Side-chain changes in a minibinder against an Archangiaceae immunity domain protein

The target was an Immunity MXAN-0049 protein domain-containing protein from Archangiaceae, possibly a single domain of it.

Target sequence: MLEYTLSMGIPVVHRRVVSLFERLGLDREVQFLPAEVEGQTEPWFIINTLQVIRCIDDARCEEVFYWQPEDERPDKLGEYQNVRGLKVDPEKIGGANIFRPWGWLVAFLVSERVKQAMEDEGITGIDFTPV

The site combined an exposed strand running from Gln31 toward Glu38, a neighboring stretch from Ile46 to Val52, Arg100, and loops bearing Ile10, Pro11, Leu105 and Val106.

The starting binder, 74 residues long: MITIKLKKSELKNPELAIELLMEYVAKFSGEDPEAIEQIKELLEEFSGGKKNFEPAEDADEDSDVWTMNVKPKN

Predicted starting complex, target first:
Amino acid sequence: MLEYTLSMGIPVVHRRVVSLFERLGLDREVQFLPAEVEGQTEPWFIINTLQVIRCIDDARCEEVFYWQPEDERPDKLGEYQNVRGLKVDPEKIGGANIFRPWGWLVAFLVSERVKQAMEDEGITGIDFTPV
Amino acid sequence: MITIKLKKSELKNPELAIELLMEYVAKFSGEDPEAIEQIKELLEEFSGGKKNFEPAEDADEDSDVWTMNVKPKN
């Protein structure tokens, strides 16, 4: 079972993605927030991800860096300062389809089911990287 | 230009949603300054409309590995 991260930048998606996620039954895993995109006549949405899962597998990642006390960010201690070559433990995910990894919220993770559905729908502008 | 018109009361898990927006500001502060300013304005409204958030540049000093997630290829 492969999990994927998206390289979408801001998770601003066309209504087609919203419709796809609703057809997949994912409306309990995300909230869609309307956004106005200058020059666009069709509606776009920001994805508000509702699940955070402690799933990063430090040993399998290419490299991990943690916030340190000398960085003077006590609110971040125990979280990742950077993660290269992100890998997750699939046993931690428990059937979730759309989520963020605890401690590294910049990553947007999807199940293979979601990745395949987006590819089958012809959604463009998204690159998937297995984790 | 992306314009977000949200009420905090309409967010599910608003503490998480605010954290995700702050992580966006921190991650992309050097990539899209206009988008960053819009998000900072939104975060100020969510905090009661009178608080100033620290600039994303403070977070950039601690997050010096950025991916090019802001401008995906079509």

The binder's Met1 and Thr3 made backbone hydrogen bonds with target Glu38 and Glu36. The loop after its first strand reached target Gln31, Asn48 and Leu50, and its first helix lay across target Leu105, Arg100 and Ile10. All structures and binding effects described here were computed, not measured.

In the first trial, the Lys27→Glu variant was predicted to gain a great deal of affinity. Lys27, on the binder's first helix, had only grazed target Val106, and the glutamate found no steady partner, while binder Leu11 lost touch with target Leu33. The charge reversal may have mattered, but the contacts did not explain the gain. Glu27 was carried forward.

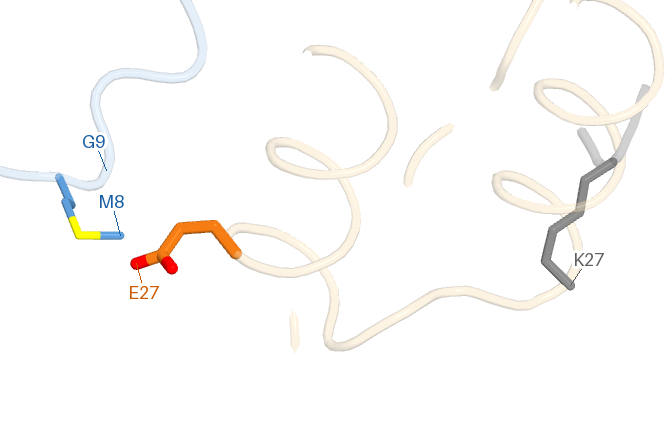
Lys27→Glu near target Met8 and Gly9, with the old binder laid onto the new pose, the old side chain gray, the new one orange and target residues blue. Here and below, any dashes link polar atoms that lie close in one sampled model; a bond that most other predictions lack is treated as absent in the text.

The model said Lys12→Ala greatly weakened the interface. This loop lysine had rested against target Gln31 and Leu50 while its backbone hydrogen-bonded to Gln31 and Asn48. The alanine variant could not be placed reliably, suggesting that the long side chain helped seat the loop. Lys12 stayed.

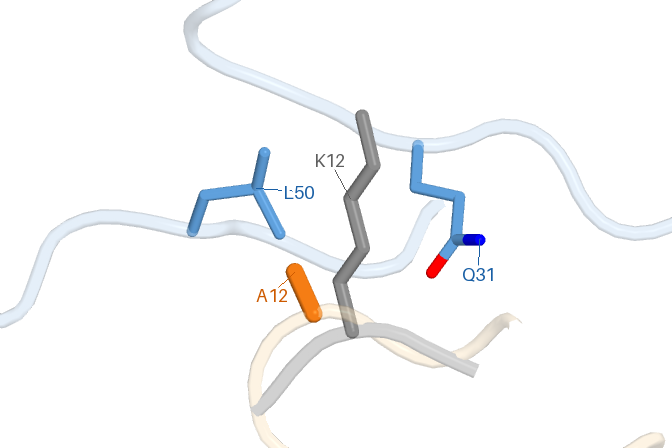
Lys12→Ala beside target Gln31 and Leu50.

Glu27→Leu was worth a look, because it sharply impaired predicted binding. Although the glutamate had no steady target contact, a hydrophobic replacement left the binder without a dependable pose, and it was dropped.

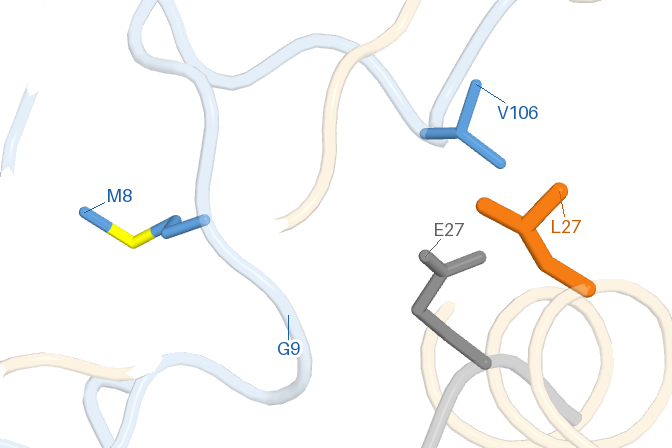
Glu27→Leu near target Met8, Gly9 and Val106.

The Leu20→Ile variant was predicted to lose much of its affinity. Leu20, in the first helix, had touched target Thr49, Arg100 and Leu105, and isoleucine kept only the latter two. The pose shifted, pulling binder Tyr24 off target Pro11 and Ile46 and bringing binder Glu19 and Glu23 near the like-charged target Glu79. Branching close to the backbone probably fitted poorly here.

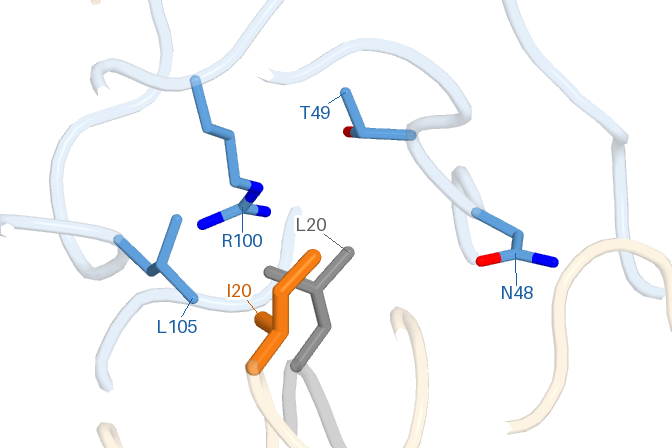
Leu20→Ile among target Asn48, Thr49, Arg100 and Leu105.

According to the model, Ile4→Phe severely weakened the interface. Ile4 had extended from the binder's first strand onto target Ile46, and with phenylalanine no convincing complex formed. The ring may have been too bulky beside the paired strands, and Ile4 was retained.

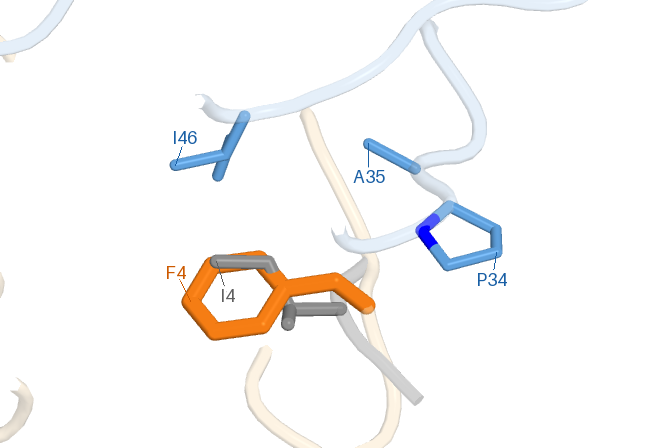
Ile4→Phe beside target Pro34, Ala35 and Ile46.

Glu27→Phe greatly impaired predicted binding. Like leucine, it left the binder's placement uncertain. The position seemed to prefer a charged side chain, especially an acidic one, though no steady glutamate contact accounted for that.

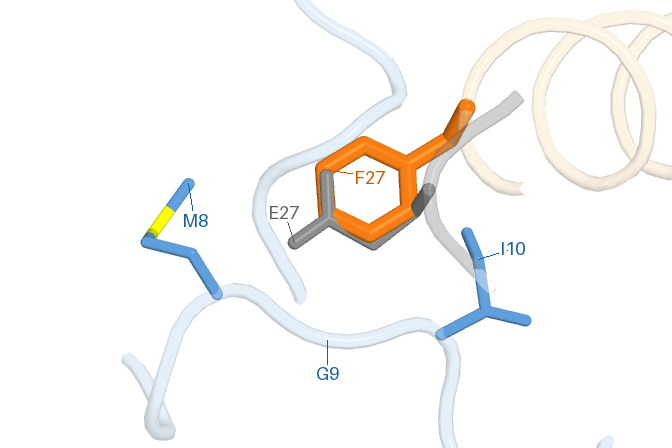
Glu27→Phe near target Met8, Gly9 and Ile10.

The Leu20→Val variant suffered a large loss of computed affinity. Valine kept target Arg100 and Leu105 but lost Thr49. As the pose shifted, binder Asn13 gave up its hydrogen bond to the target's Leu50 backbone, and binder Glu23 approached target Glu79. This echoed isoleucine, the other beta-branched replacement, and Leu20 stayed.

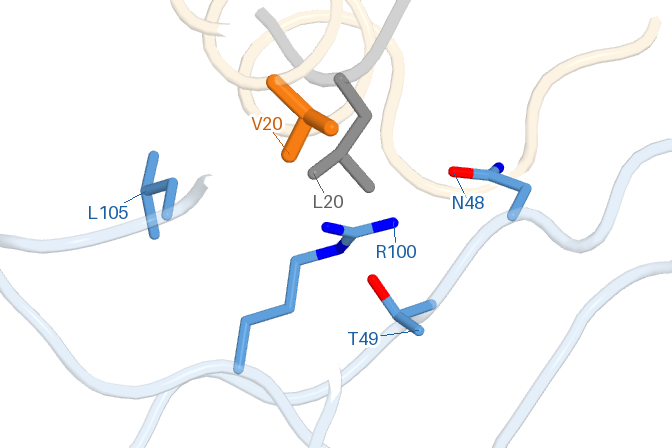
Leu20→Val among target Asn48, Thr49, Arg100 and Leu105.

The model said Tyr24→Leu strengthened the interface. On the first helix, tyrosine had touched target Pro11 and Ile46, whereas leucine touched only Pro11. Binder Ile2, Ile4 and Leu11 gained contacts with target Val37, Ala35 and Leu33, respectively, while binder Leu6 left target Leu33 and binder Asn13 and Leu16 left target Leu50. The smaller side chain may have let the binder settle more favorably. This variant, carrying Glu27 and Leu24, became the best design so far.

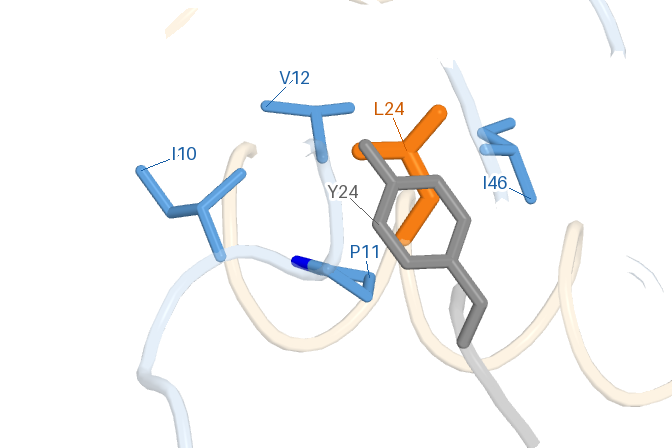
Tyr24→Leu beside target Ile10, Pro11, Val12 and Ile46.

Ile2→Lys merited attention, because it badly impaired modelled binding. Ile2, on the first strand, had lain against target Val37, and the lysine variant had no reliable pose. A charge probably suited this hydrophobic spot poorly.

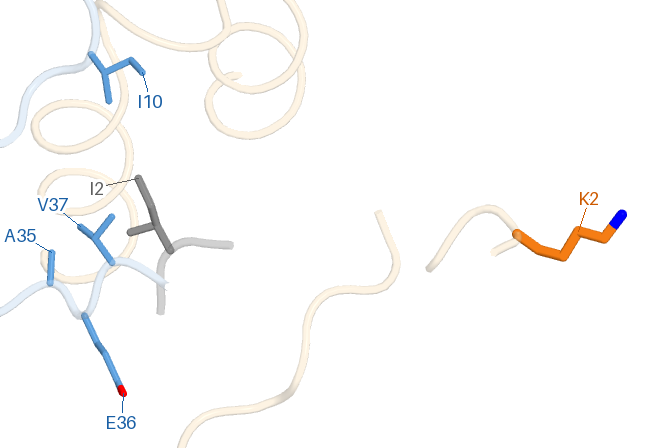
Ile2→Lys laid onto the earlier design's pose, near target Ile10, Ala35, Glu36 and Val37.

The Leu16→Asp/Met22→Leu/Phe28→Tyr variant was predicted to lose affinity. All three changes lay in the first helix. Leu16 had contacted target Thr49, Arg100 and Leu105, but aspartate kept only Leu105. Tyr28 lost the phenylalanine's contact with target Ile10, and position 22 had no steady contact in either form. Reduced hydrophobic packing was a plausible cause, though no change was isolated and none was kept.

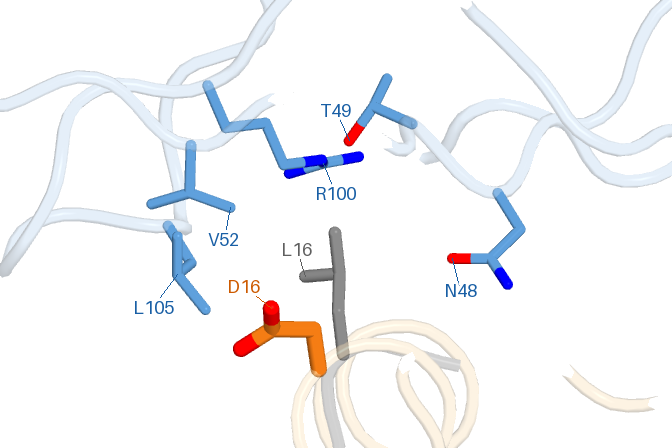
Leu16→Asp among target Asn48, Thr49, Val52, Arg100 and Leu105.

In the model, Asn13→Leu/Leu16→Ala/Glu23→Met greatly weakened the interface. The changes removed the loop amide that bonded to the target's Thr49 backbone, shortened the helix side chain touching target Thr49, Arg100 and Leu105, and replaced the glutamate against target Pro11. No trustworthy pose remained, and any of the three could have been responsible.

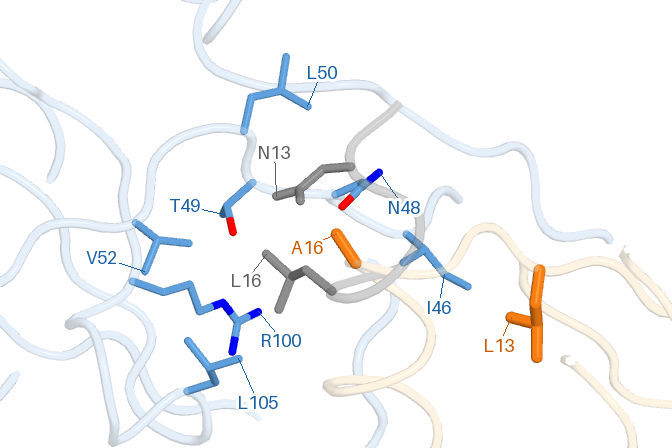
Leu16→Ala/Asn13→Leu laid onto the earlier design's pose, near target Asn48, Thr49, Leu50, Arg100 and Leu105.

Ile2→Ala sharply reduced predicted binding. Trimming the side chain that had met target Val37 left the complex poorly defined. Together with the lysine result, this suggested a need for hydrophobic bulk, and Ile2 remained.

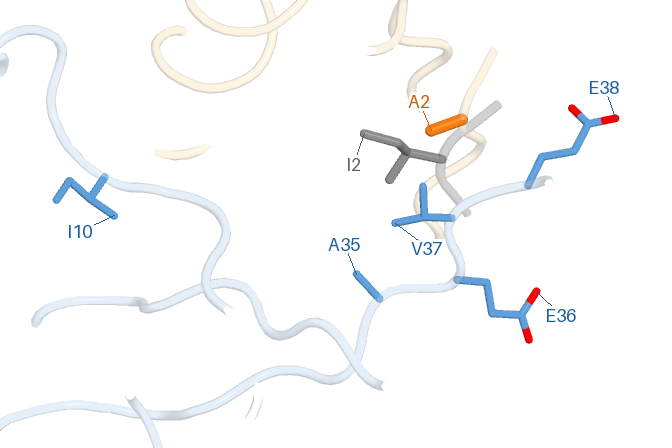
Ile2→Ala near target Ile10, Ala35, Val37 and Glu38.

The Ile4→Phe variant, now made with Leu24 present, again lost much of its predicted affinity. Ile4 had by then been touching both Ala35 and Ile46 of the target, and phenylalanine gave no dependable pose. Shrinking binder position 24 had apparently made no room for the ring.

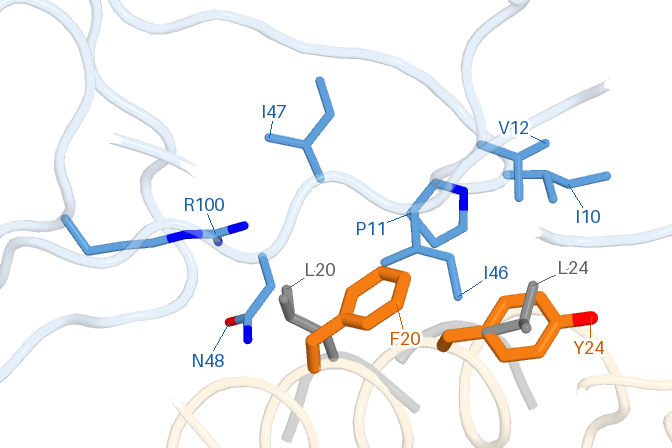
Leu20→Phe/Leu24→Tyr laid onto the earlier design's pose, near target Pro11, Ile46, Asn48 and Arg100.

Just before that repeat, the model had said that Asn13→Thr/Leu20→Phe/Leu24→Tyr severely weakened the interface. Binder Asn13 had bonded to the target's Thr49 backbone, Leu20 had rested on target Ile46 and Asn48, and Leu24 on target Pro11. The variant could not be placed with confidence. Two added rings may have crowded the helix face, but the changes could not be separated, and all were dropped.

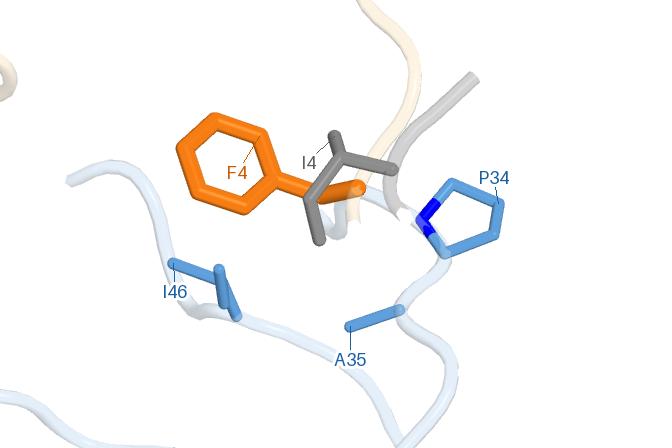
Ile4→Phe beside target Pro34, Ala35 and Ile46.

Leu20→Phe on its own was worth a look, because it greatly impaired predicted binding. The ring kept target Ile46 but exchanged Asn48 for Arg100. Binder Ile2, Ile4 and Leu11 lost contacts with target Val37, Ala35 and Leu33, and new contacts, including a backbone bond from binder Lys5 to target Pro34, evidently did not compensate. Leucine's shape seemed to matter more than hydrophobicity alone.

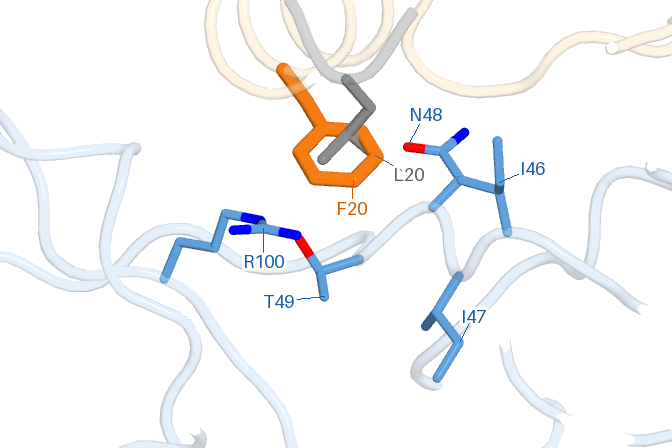
Leu20→Phe among target Ile46, Ile47, Asn48, Thr49 and Arg100.

The Leu6→Phe/Leu16→Thr/Leu43→Ile variant was predicted to gain affinity. On the first strand, Phe6 reached target Leu33, where leucine had no steady contact. Thr16 kept the packing against target Arg100 and Leu105 and added hydrogen bonds to Asn48 and the Thr49 backbone, as a small hydroxyl-bearing side chain can. Position 43, in the second helix, still had no steady target contact. The backbone of binder Ala17 also bonded to target Asn48, while binder Ile2 and Leu11 left target Val37 and Leu33. No single change could take the credit, and all three entered the best design so far.

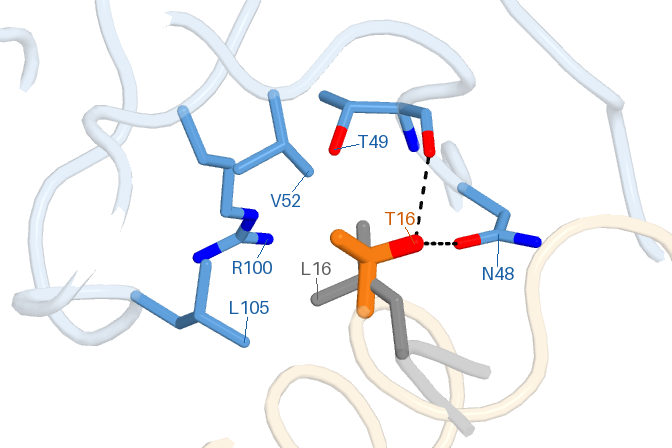
Leu16→Thr among target Asn48, Thr49, Val52, Arg100 and Leu105.

The model said Thr3→Ile/Glu19→Ser/Leu21→Lys greatly weakened the interface. Binder Thr3 had paired through its backbone with target Glu36, Glu19 had lain against target Leu105 and Val106, and Leu21 had brushed target Ile46. The variant had no reliable pose. Lost packing at position 19 or a partly buried charge at 21 might have contributed, and the set was dropped.

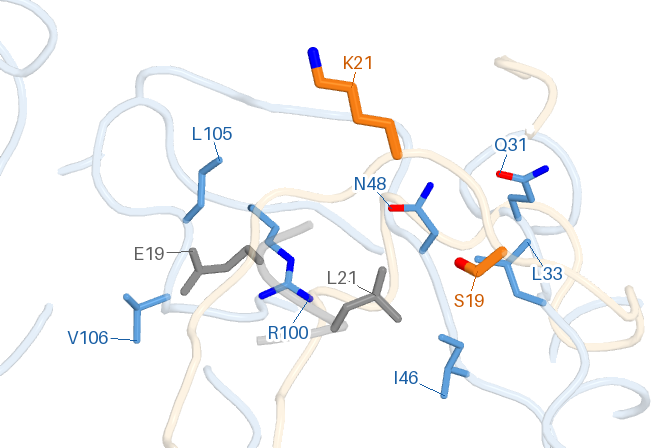
Glu19→Ser/Leu21→Lys laid onto the earlier design's pose, near target Leu33, Ile46, Leu105 and Val106.

The best design overall carried Leu6→Phe/Leu16→Thr/Tyr24→Leu/Lys27→Glu/Leu43→Ile. It was predicted to bind far better than the start, with a confidently modelled interface in which Glu27 now lay against target Gly9, Ile10 and Pro11.

Final sequence: MITIKFKKSELKNPETAIELLMELVAEFSGEDPEAIEQIKELIEEFSGGKKNFEPAEDADEDSDVWTMNVKPKN

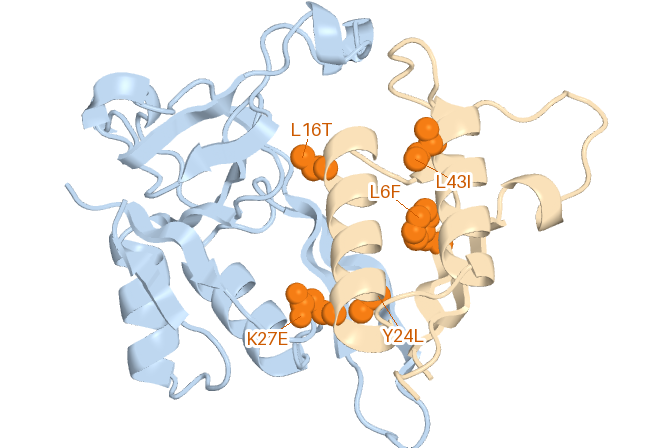
The whole final complex, with the target pale blue, the binder pale orange and side chains that differ from the start as orange spheres.

The predictions favored a binder strand paired with target Glu36 and Glu38, with isoleucine at position 4 against target Ala35 and Ile46. Isoleucine was also preferred at position 2, although its contact with target Val37 came and went. In the binder's loop and helix, they favored Lys12 against target Gln31 and Leu50, leucines at 20 and 24 over the target's Ile46 and Pro11 surface, and glutamate at 27. Phe6 against target Leu33 and a hydrogen-bonding Thr16 beside target Asn48 and Thr49 were supported only as part of a combined change. The substitutions to avoid were alanine or lysine at binder position 2, phenylalanine at 4, alanine at 12, beta-branched or aromatic residues at 20, and large hydrophobic residues at 27.